The target is a DUF7673 family protein from Pseudomonadota.

Target sequence: MTTIDTQDRDEIVDDFVARLAAVARAKDVARGPAIEGLQRIVRAIRGNPGTGQVRRLVAFLGGLYNGPRFPVDLTDLRSLDAELADACLDVLRYDHFGQAEVHTWGVINGDELNGWLESYGLYYAAQRRRIAGELYRDRYGDDGHPDEGCCG

Starting minibinder: GIRAILREVLAEIEDPESMARFLRLLDSFVEGVRRAPPPPDSPEAVERRFNRMADEFQEYLAARRAAAQ

Predicted complex (target, then binder):
């Protein structure tokens, strides 16, 4: 028979309460720098349209907005000016909690972000190519013959 | 609040399997609070969700005791 003594129970209680408080603090501490970082990113996009850094920043925000549709190459961060790379890291430190969609933080809205994704050629191209490749492999396999049953 | 509820549930656990199960529930609860969709829950809402989870676990313990009879 296993027994739980008072000291062990007190440690479990204290640890759990501390862990809940730590989660709340981590979110609270991360929010301010994340908003500031997003503001810096958005200022860079608005101020220097058409540059390679700006395209990478738009791709980064697209990945946060809809990762499956707008996959991002994480090595892009290595190509950014240090202040912009740091801003992206600050955004990620809050975003990974899943607390609020990045377009709801009060800095940029979804319409403006979608407009950027379209103007930098990111909106549909990779998704359409990926879907077409999947449909081709499912339908034809390696032998090239049509197969009515595999896609339906 | 949460301290009192947690002490009550822990006092009812008599076997290692139930303890391990409960510790996993606590871990899952913390992760659920971490991932809470917006708007964030108030401390009162977190306590209500914790109390519901604790009630369900106490039902599990009661069923386990009944099966051991």
């Amino acid at each position: 028979m296993t027994t739980i003594d008072t000291q062990d129970r007190d440690e479990i209680v204290d640890d759990f309460v501390a862990r809940l408080a730590a989660v709340a603090r981590a979110k609270d501490v991360a929010r301010g720098p994340a908003i500031e970082g997003l503001q810096r990113i958005v200022r860079a996009i608005r101020g220097n349209p058409g540059t390679g850094q700006v395209r990478r920043l738009v791709a980064f925000l697209g990945g946060l907005y809809n990762g499956p549709r707008f996959p991002v190459d994480l090595t892009d961060l290595r190509s950014l000016d240090a202040e912009l790379a740091d801003a992206c890291l600050d955004v990620l430190r809050y975003d990974h909690f899943g607390q609020a969609e990045v377009h709801t933080w009060g800095v940029i809205n979804g319409d403006e972000l979608n407009g950027w994704l379209e103007s930098y050629g990111l909106y549909y191209a990779a998704q359409r190519r990926r879907i077409a490749g999947e449909l081709y492999r499912d339908r034809y396999g390696d032998d090239g013959h049509p197969d009515e049953g595999c896609c339906g | 609040g949460i301290r009192a509820i947690l002490r009550e549930v822990l006092a009812e656990i008599e076997d290692p399997e139930s303890m391990a199960r409960f510790l996993r529930l606590l871990d899952s609860f913390v992760e659920g609070v971490r991932r809470a969709p917006p708007p964030p829950d108030s401390p009162e809402a977190v306590e209500r969700r914790f109390n519901r989870m604790a009630d369900e676990f106490q039902e599990y313990l009661a069923a386990r005791r009944a099966a051991a009879q």

Every structure and binding outcome here comes from prediction, and nothing was measured.

The first mutant combines R7E and L26R. The binder's R7, in helix 1, forms a salt bridge with target D10 and touches V13, while its L26, in helix 2, rests on target F16. The mutant scores level with the parent sequence and is not kept. E7 loses the bridge, but R26 makes one with target D15 and still lies against F16, though close to the like charge of R19. The gains and losses may simply cancel.

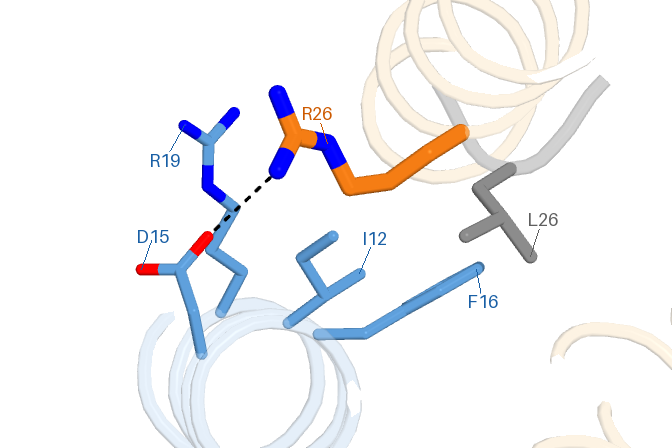
L26R beside target I12, D15, F16 and R19, with the old side chain gray, the new one orange and the target's residues blue. In every panel, a dashed line is a polar contact in that particular model; a bond that most other predictions lack is treated as absent in the text.

Next, L26F alone puts an aromatic ring in place of the leucine lying on target F16. This is a poorer predicted binder, and the model cannot place it with confidence. The ring may be too rigid or broad for the spot, but there are no reliable contacts to confirm that.

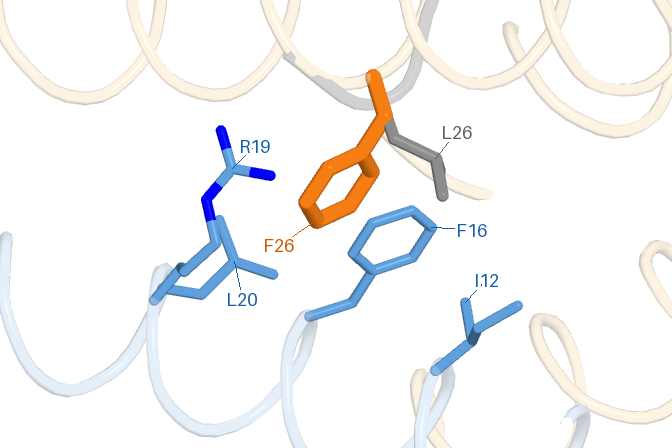
L26F with target I12, F16, R19 and L20.

L26F is then paired with R34E, reversing the charge of a helix 2 arginine that leans on target V23 and F97. The mutant is predicted to bind worse, again without a trustworthy pose. Since L26F does that alone, we learn little about glutamate at 34.

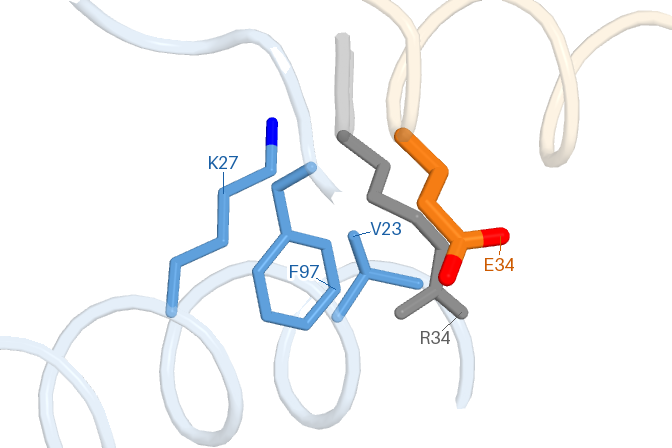
R34E with target V23, K27 and F97.

P38G changes the binder's loop after helix 2, where the proline only grazes target G98, Q99 and A100. The modelled interaction gets much stronger, and this becomes the parent sequence. G38 hydrogen bonds to target Q99, including a backbone-to-backbone bond. Proline has no amide hydrogen to donate and restricts the chain, so glycine probably lets this loop settle against the target's loop.

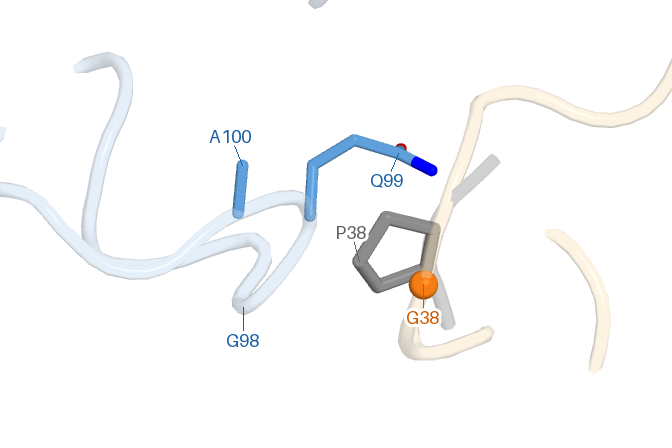
P38G with target G98, Q99 and A100.

Now come V30L and P40E. Binder V30, in helix 2, sits on target F16, R19 and L20, and the loop residue P40 touches target Q99. Predicted binding is essentially unchanged, so the parent sequence stays. L30 covers the same residues, and E40 has no stable partner. Binder D41 gains a salt bridge to target K27 and a hydrogen bond to Q99, while binder F29 leaves target L20.

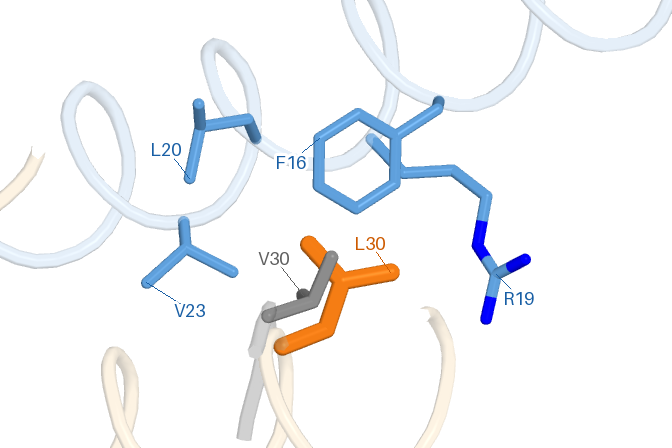
V30L with target F16, R19, L20 and V23.

L26A and R34L shorten the binder's leucine on target F16 and replace its arginine on V23 and F97, which also has a backbone hydrogen bond with target K27. By the model, this mutant is far less likely to bind. Both new residues keep the same partners, so the contacts don't explain the drop. Alanine may cover F16 too thinly, or leucine may suit 34 badly.

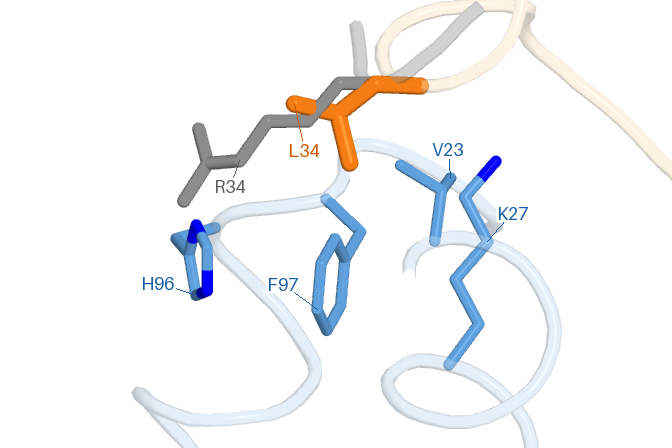
R34L with target V23, K27, H96 and F97.

P39N replaces a binder loop proline whose backbone hydrogen bonds to target Q99. It scores about the same as the parent sequence and is set aside. N39 only brushes Q99, which suggests that the lost bond is dispensable.

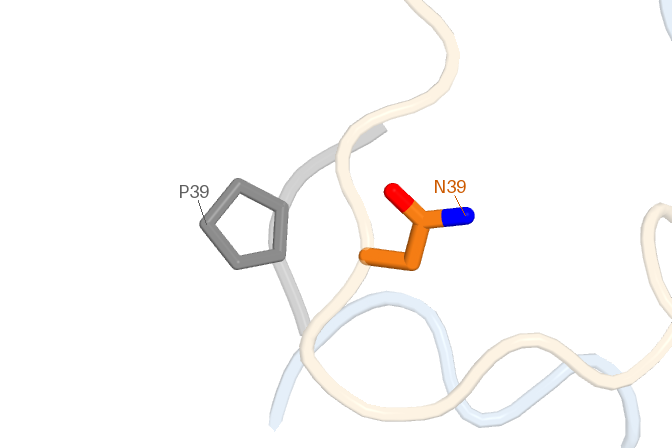
P39N, with the old binder laid onto the new pose and no target residue near enough to draw.

L26F returns, now in the G38 background and together with P40N. The outgoing leucine touches target F16, and the proline touches target Q99. The result is a poorer predicted binder. F26 spreads over F16, R19 and L20, and N40 finds no lasting contact. Binder I2 and F29 come off F16 while F22 and L23 move onto it, so the ring may be disturbing the surrounding packing, though P40N could contribute.

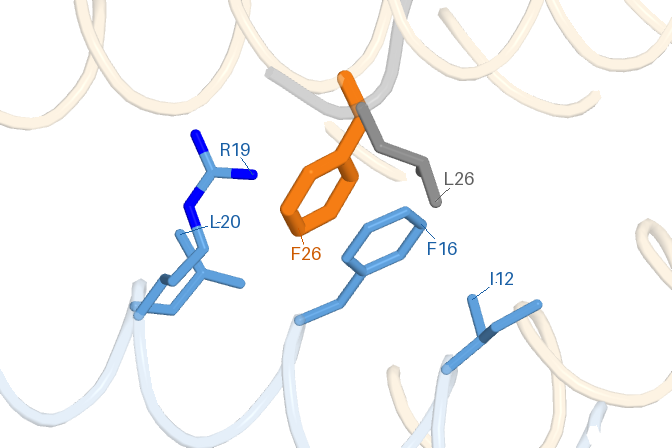
L26F against target I12, F16, R19 and L20.

In helix 1, L6M and R7I replace a leucine lying on target V13 and F16 and an arginine that, in this parent sequence, only skims target D10 and V13. The model sees no real difference, and neither swap is kept. M6 holds the leucine's contacts and adds target I12, while I7 hardly reaches V13. Methionine seems an adequate hydrophobic substitute.

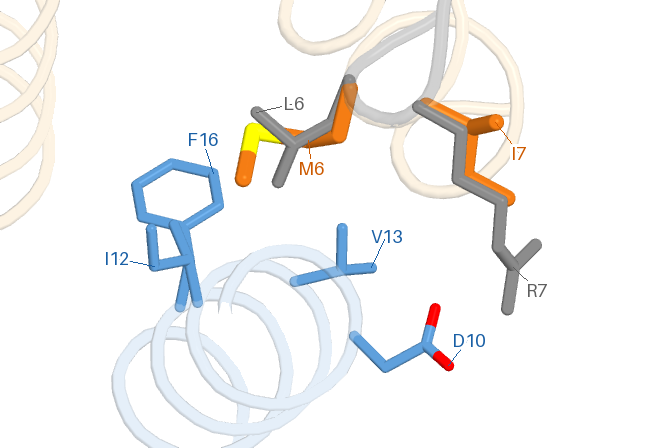
L6M and R7I with target D10, I12, V13 and F16.

E14Y and P40K alter both binder loops: E14 is in marginal contact with target T2, and P40 rests on target Q99. The mutant is predicted to bind much worse and has no dependable pose. A lysine at 40 might be repelled by target K27, but that is a guess, and the tyrosine could equally be responsible.

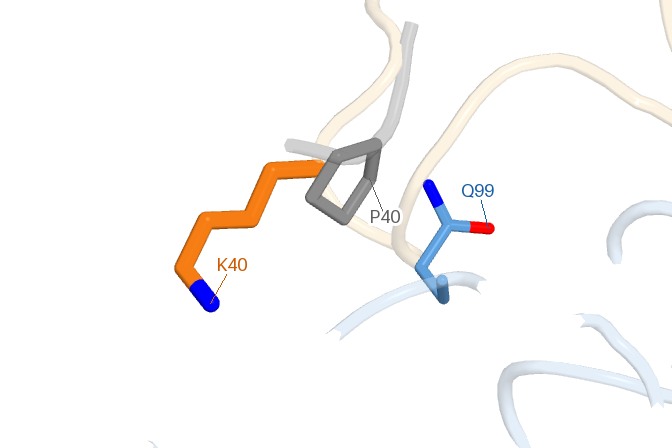
P40K with target Q99, the mutant laid onto the earlier design's pose.

R34K is a conservative swap of the binder arginine that contacts target V23, F97 and K27. The modelled interaction holds steady, and arginine stays. Lysine reproduces the packing and the backbone hydrogen bond, so the guanidinium group appears unnecessary here.

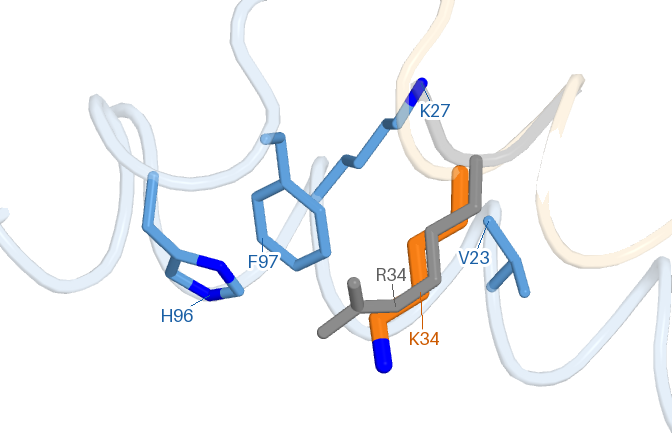
R34K with target V23, K27, H96 and F97.

P40E is tried with E56R. Binder P40 touches target Q99, whereas E56, in helix 3, has no regular contact with the target. This is a better predicted binder, and both swaps enter the parent sequence. Neither new side chain holds on to the target, but binder D41 again bridges to target K27 and hydrogen bonds to Q99. Removing the proline may free D41 to do so. However, the same contacts brought no gain alongside V30L, so they are not a full explanation, and E56R may matter indirectly.

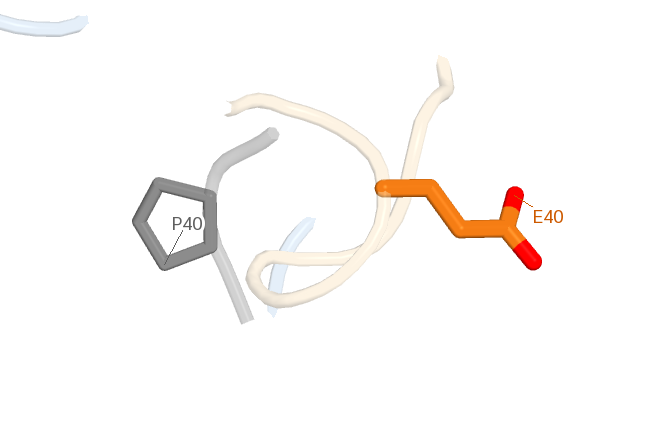
P40E, with the old binder laid onto the new pose and no target residue within drawing range.

V33E and D41Q follow. Binder V33, in helix 2, lies on target L20 and has a backbone hydrogen bond with K27, and binder D41 pairs with target K27 and Q99. The mutant ties with the parent sequence in the prediction and is not adopted. E33 keeps the valine's contacts, presumably using its methylene groups against L20. Q41 packs against and hydrogen bonds to K27, while binder A36 picks up Q99 through its backbone.

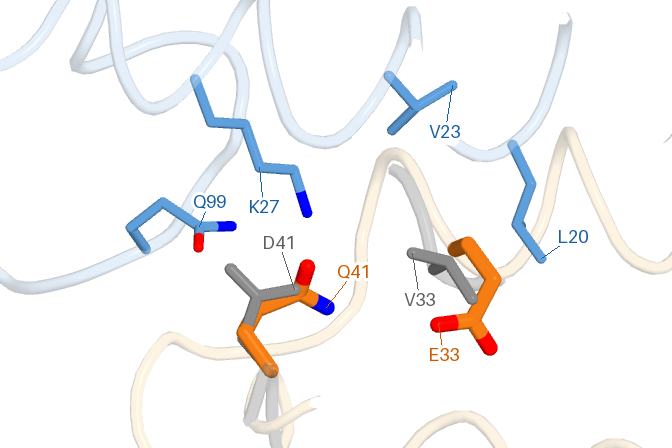
V33E and D41Q with target L20, V23, K27 and Q99.

V30L and D41S enlarge the binder valine, now on target F16 and R19, and shrink the aspartate bound to target K27 and Q99. The mutant is about as likely to bind, by the model, so nothing is carried forward. L30 reaches target L20 as binder F29 loses it, and S41 hydrogen bonds to both K27 and Q99. A neutral polar group seems sufficient at 41.

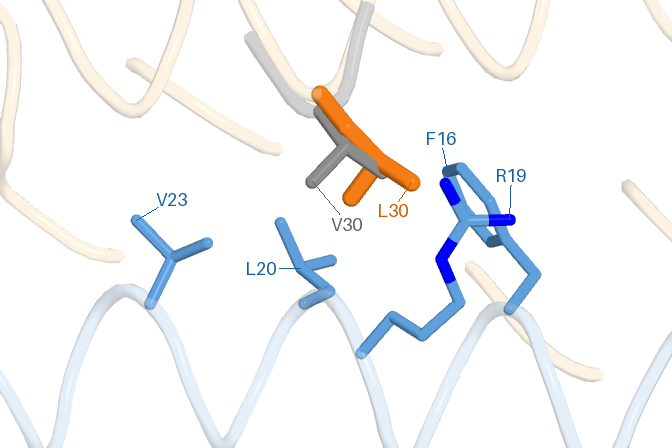
V30L beside target F16, R19, L20 and V23.

I13L sits in the binder's first loop, where the isoleucine's backbone hydrogen bonds to target R9. It scores neither above nor below the parent sequence, which is retained. Leucine makes the same bond, as you would expect for a main-chain contact.

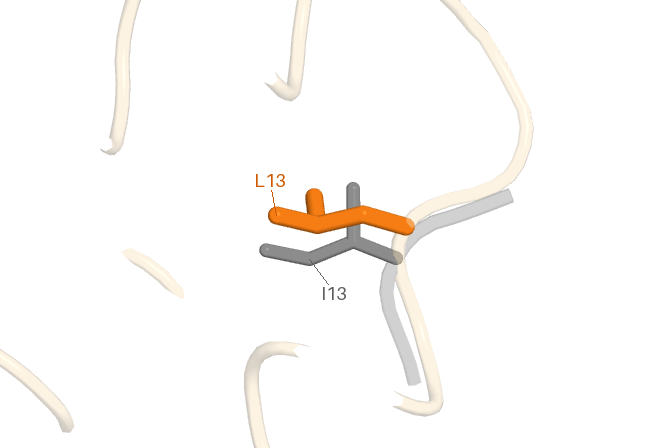
I13L, with no target residue close enough to draw.

M19E and R34Y change opposite ends of helix 2. Binder M19 touches target I4, and binder R34 lies on target V23 and F97, with hydrogen bonds to H96 and, through the backbone, K27. The modelled interaction gets stronger, making this the new parent sequence. E19 stays on I4 and adds a hydrogen bond to target T3. Y34 keeps the arginine's contacts and also packs against H96, plausibly because a ring with a hydroxyl suits this partly aromatic, partly polar patch. Binder R7 regains its bridge to target D10, while binder L10 and I13 lose their backbone bonds to R9. Either swap could account for the gain.

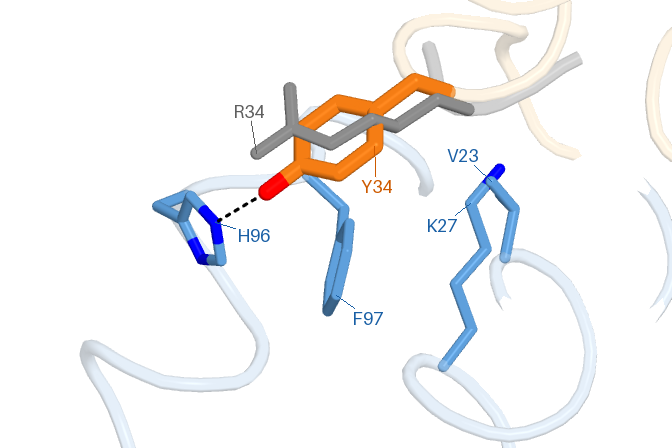
R34Y with target V23, K27, H96 and F97.

I13L is tested on this background, where the binder isoleucine only skirts target T2, T3 and I4. Predicted binding barely moves, and isoleucine stays. L13 is similarly peripheral. Binder E19 gains hydrogen bonds to the backbone of target T3 and I4, with no evident benefit.

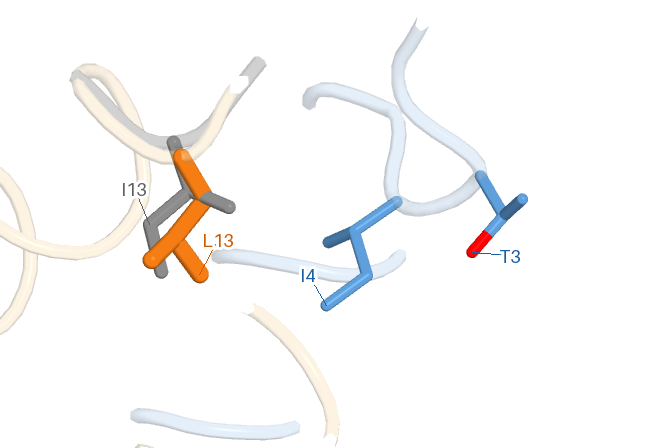
I13L with target T3 and I4.

V30M and Y34M replace the binder valine on target F16 and R19 and the tyrosine on target V23, H96 and F97. This mutant scores below the parent sequence. M30 extends to target L20 as binder F29 loses it, just as in the tolerated leucine mutants. M34 keeps V23, F97 and the backbone bond but loses H96 altogether. That makes Y34M the likelier cause, although the pair is never separated.

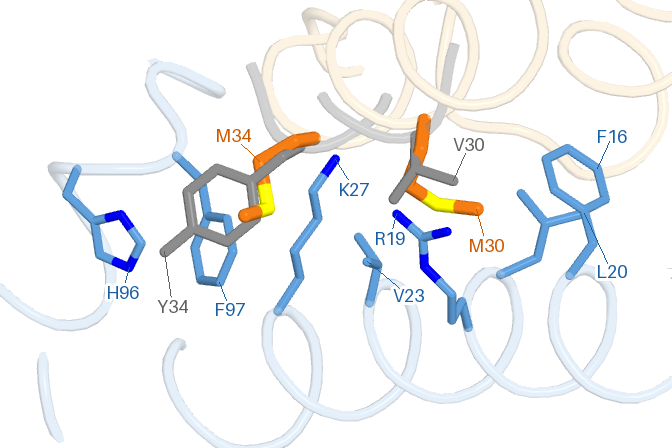
V30M and Y34M with target F16, R19, L20, V23, K27, H96 and F97.

D27N removes the charge from a helix 2 aspartate that forms a salt bridge with target R19. The mutant is an equally good predicted binder and is not kept. N27 hydrogen bonds to R19 instead, which apparently serves as well.

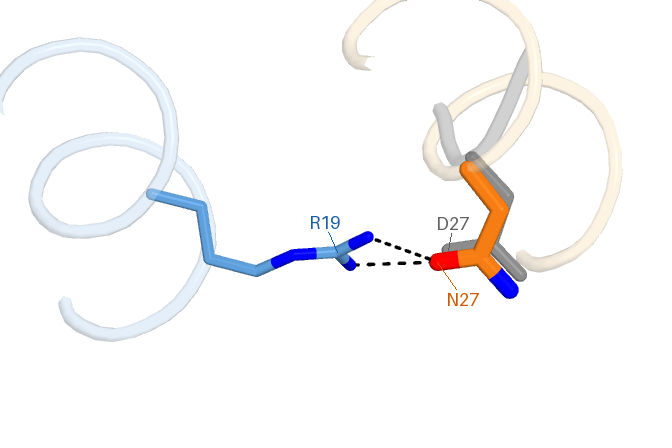
D27N with target R19.

The best design overall carries M19E, R34Y, P38G, P40E and E56R. It is predicted to bind far better than the starting minibinder, with a confidently modelled interface.

Final sequence: GIRAILREVLAEIEDPESEARFLRLLDSFVEGVYRAPGPEDSPEAVERRFNRMADRFQEYLAARRAAAQ

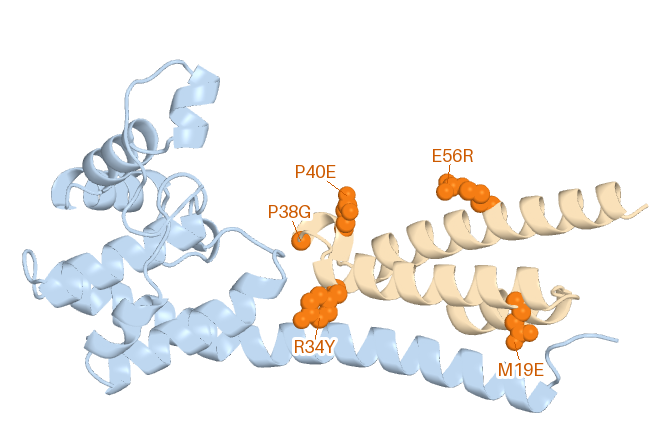
The final complex, target pale blue and binder pale orange, with side chains that differ from the start as orange spheres.

For this target, the predictions favor hydrophobic coverage of the helix bearing I12, V13, F16 and L20. Binder I2, L6, L26, F29, V30 and F50 gather around F16, with L10 and L23 on I12 and V33 on L20. Leucine is the safest choice at 26, and valine or leucine serves at 30. At 34, they favor a side chain that covers target V23 and F97 while offering a polar tip to H96, as tyrosine does.

The clearest predicted gain comes from glycine at binder position 38, whose backbone pairs with target Q99. Around the edges, the model accepts charged or neutral polar partners for target R19 and K27 at binder positions 27 and 41, and the best design has E19 reaching target T3.

The predictions argue against proline at 38 and phenylalanine at 26. Be wary also of the pairs L26A with R34L, E14Y with P40K, and V30M with Y34M, each of which weakens modelled binding without revealing which swap is responsible.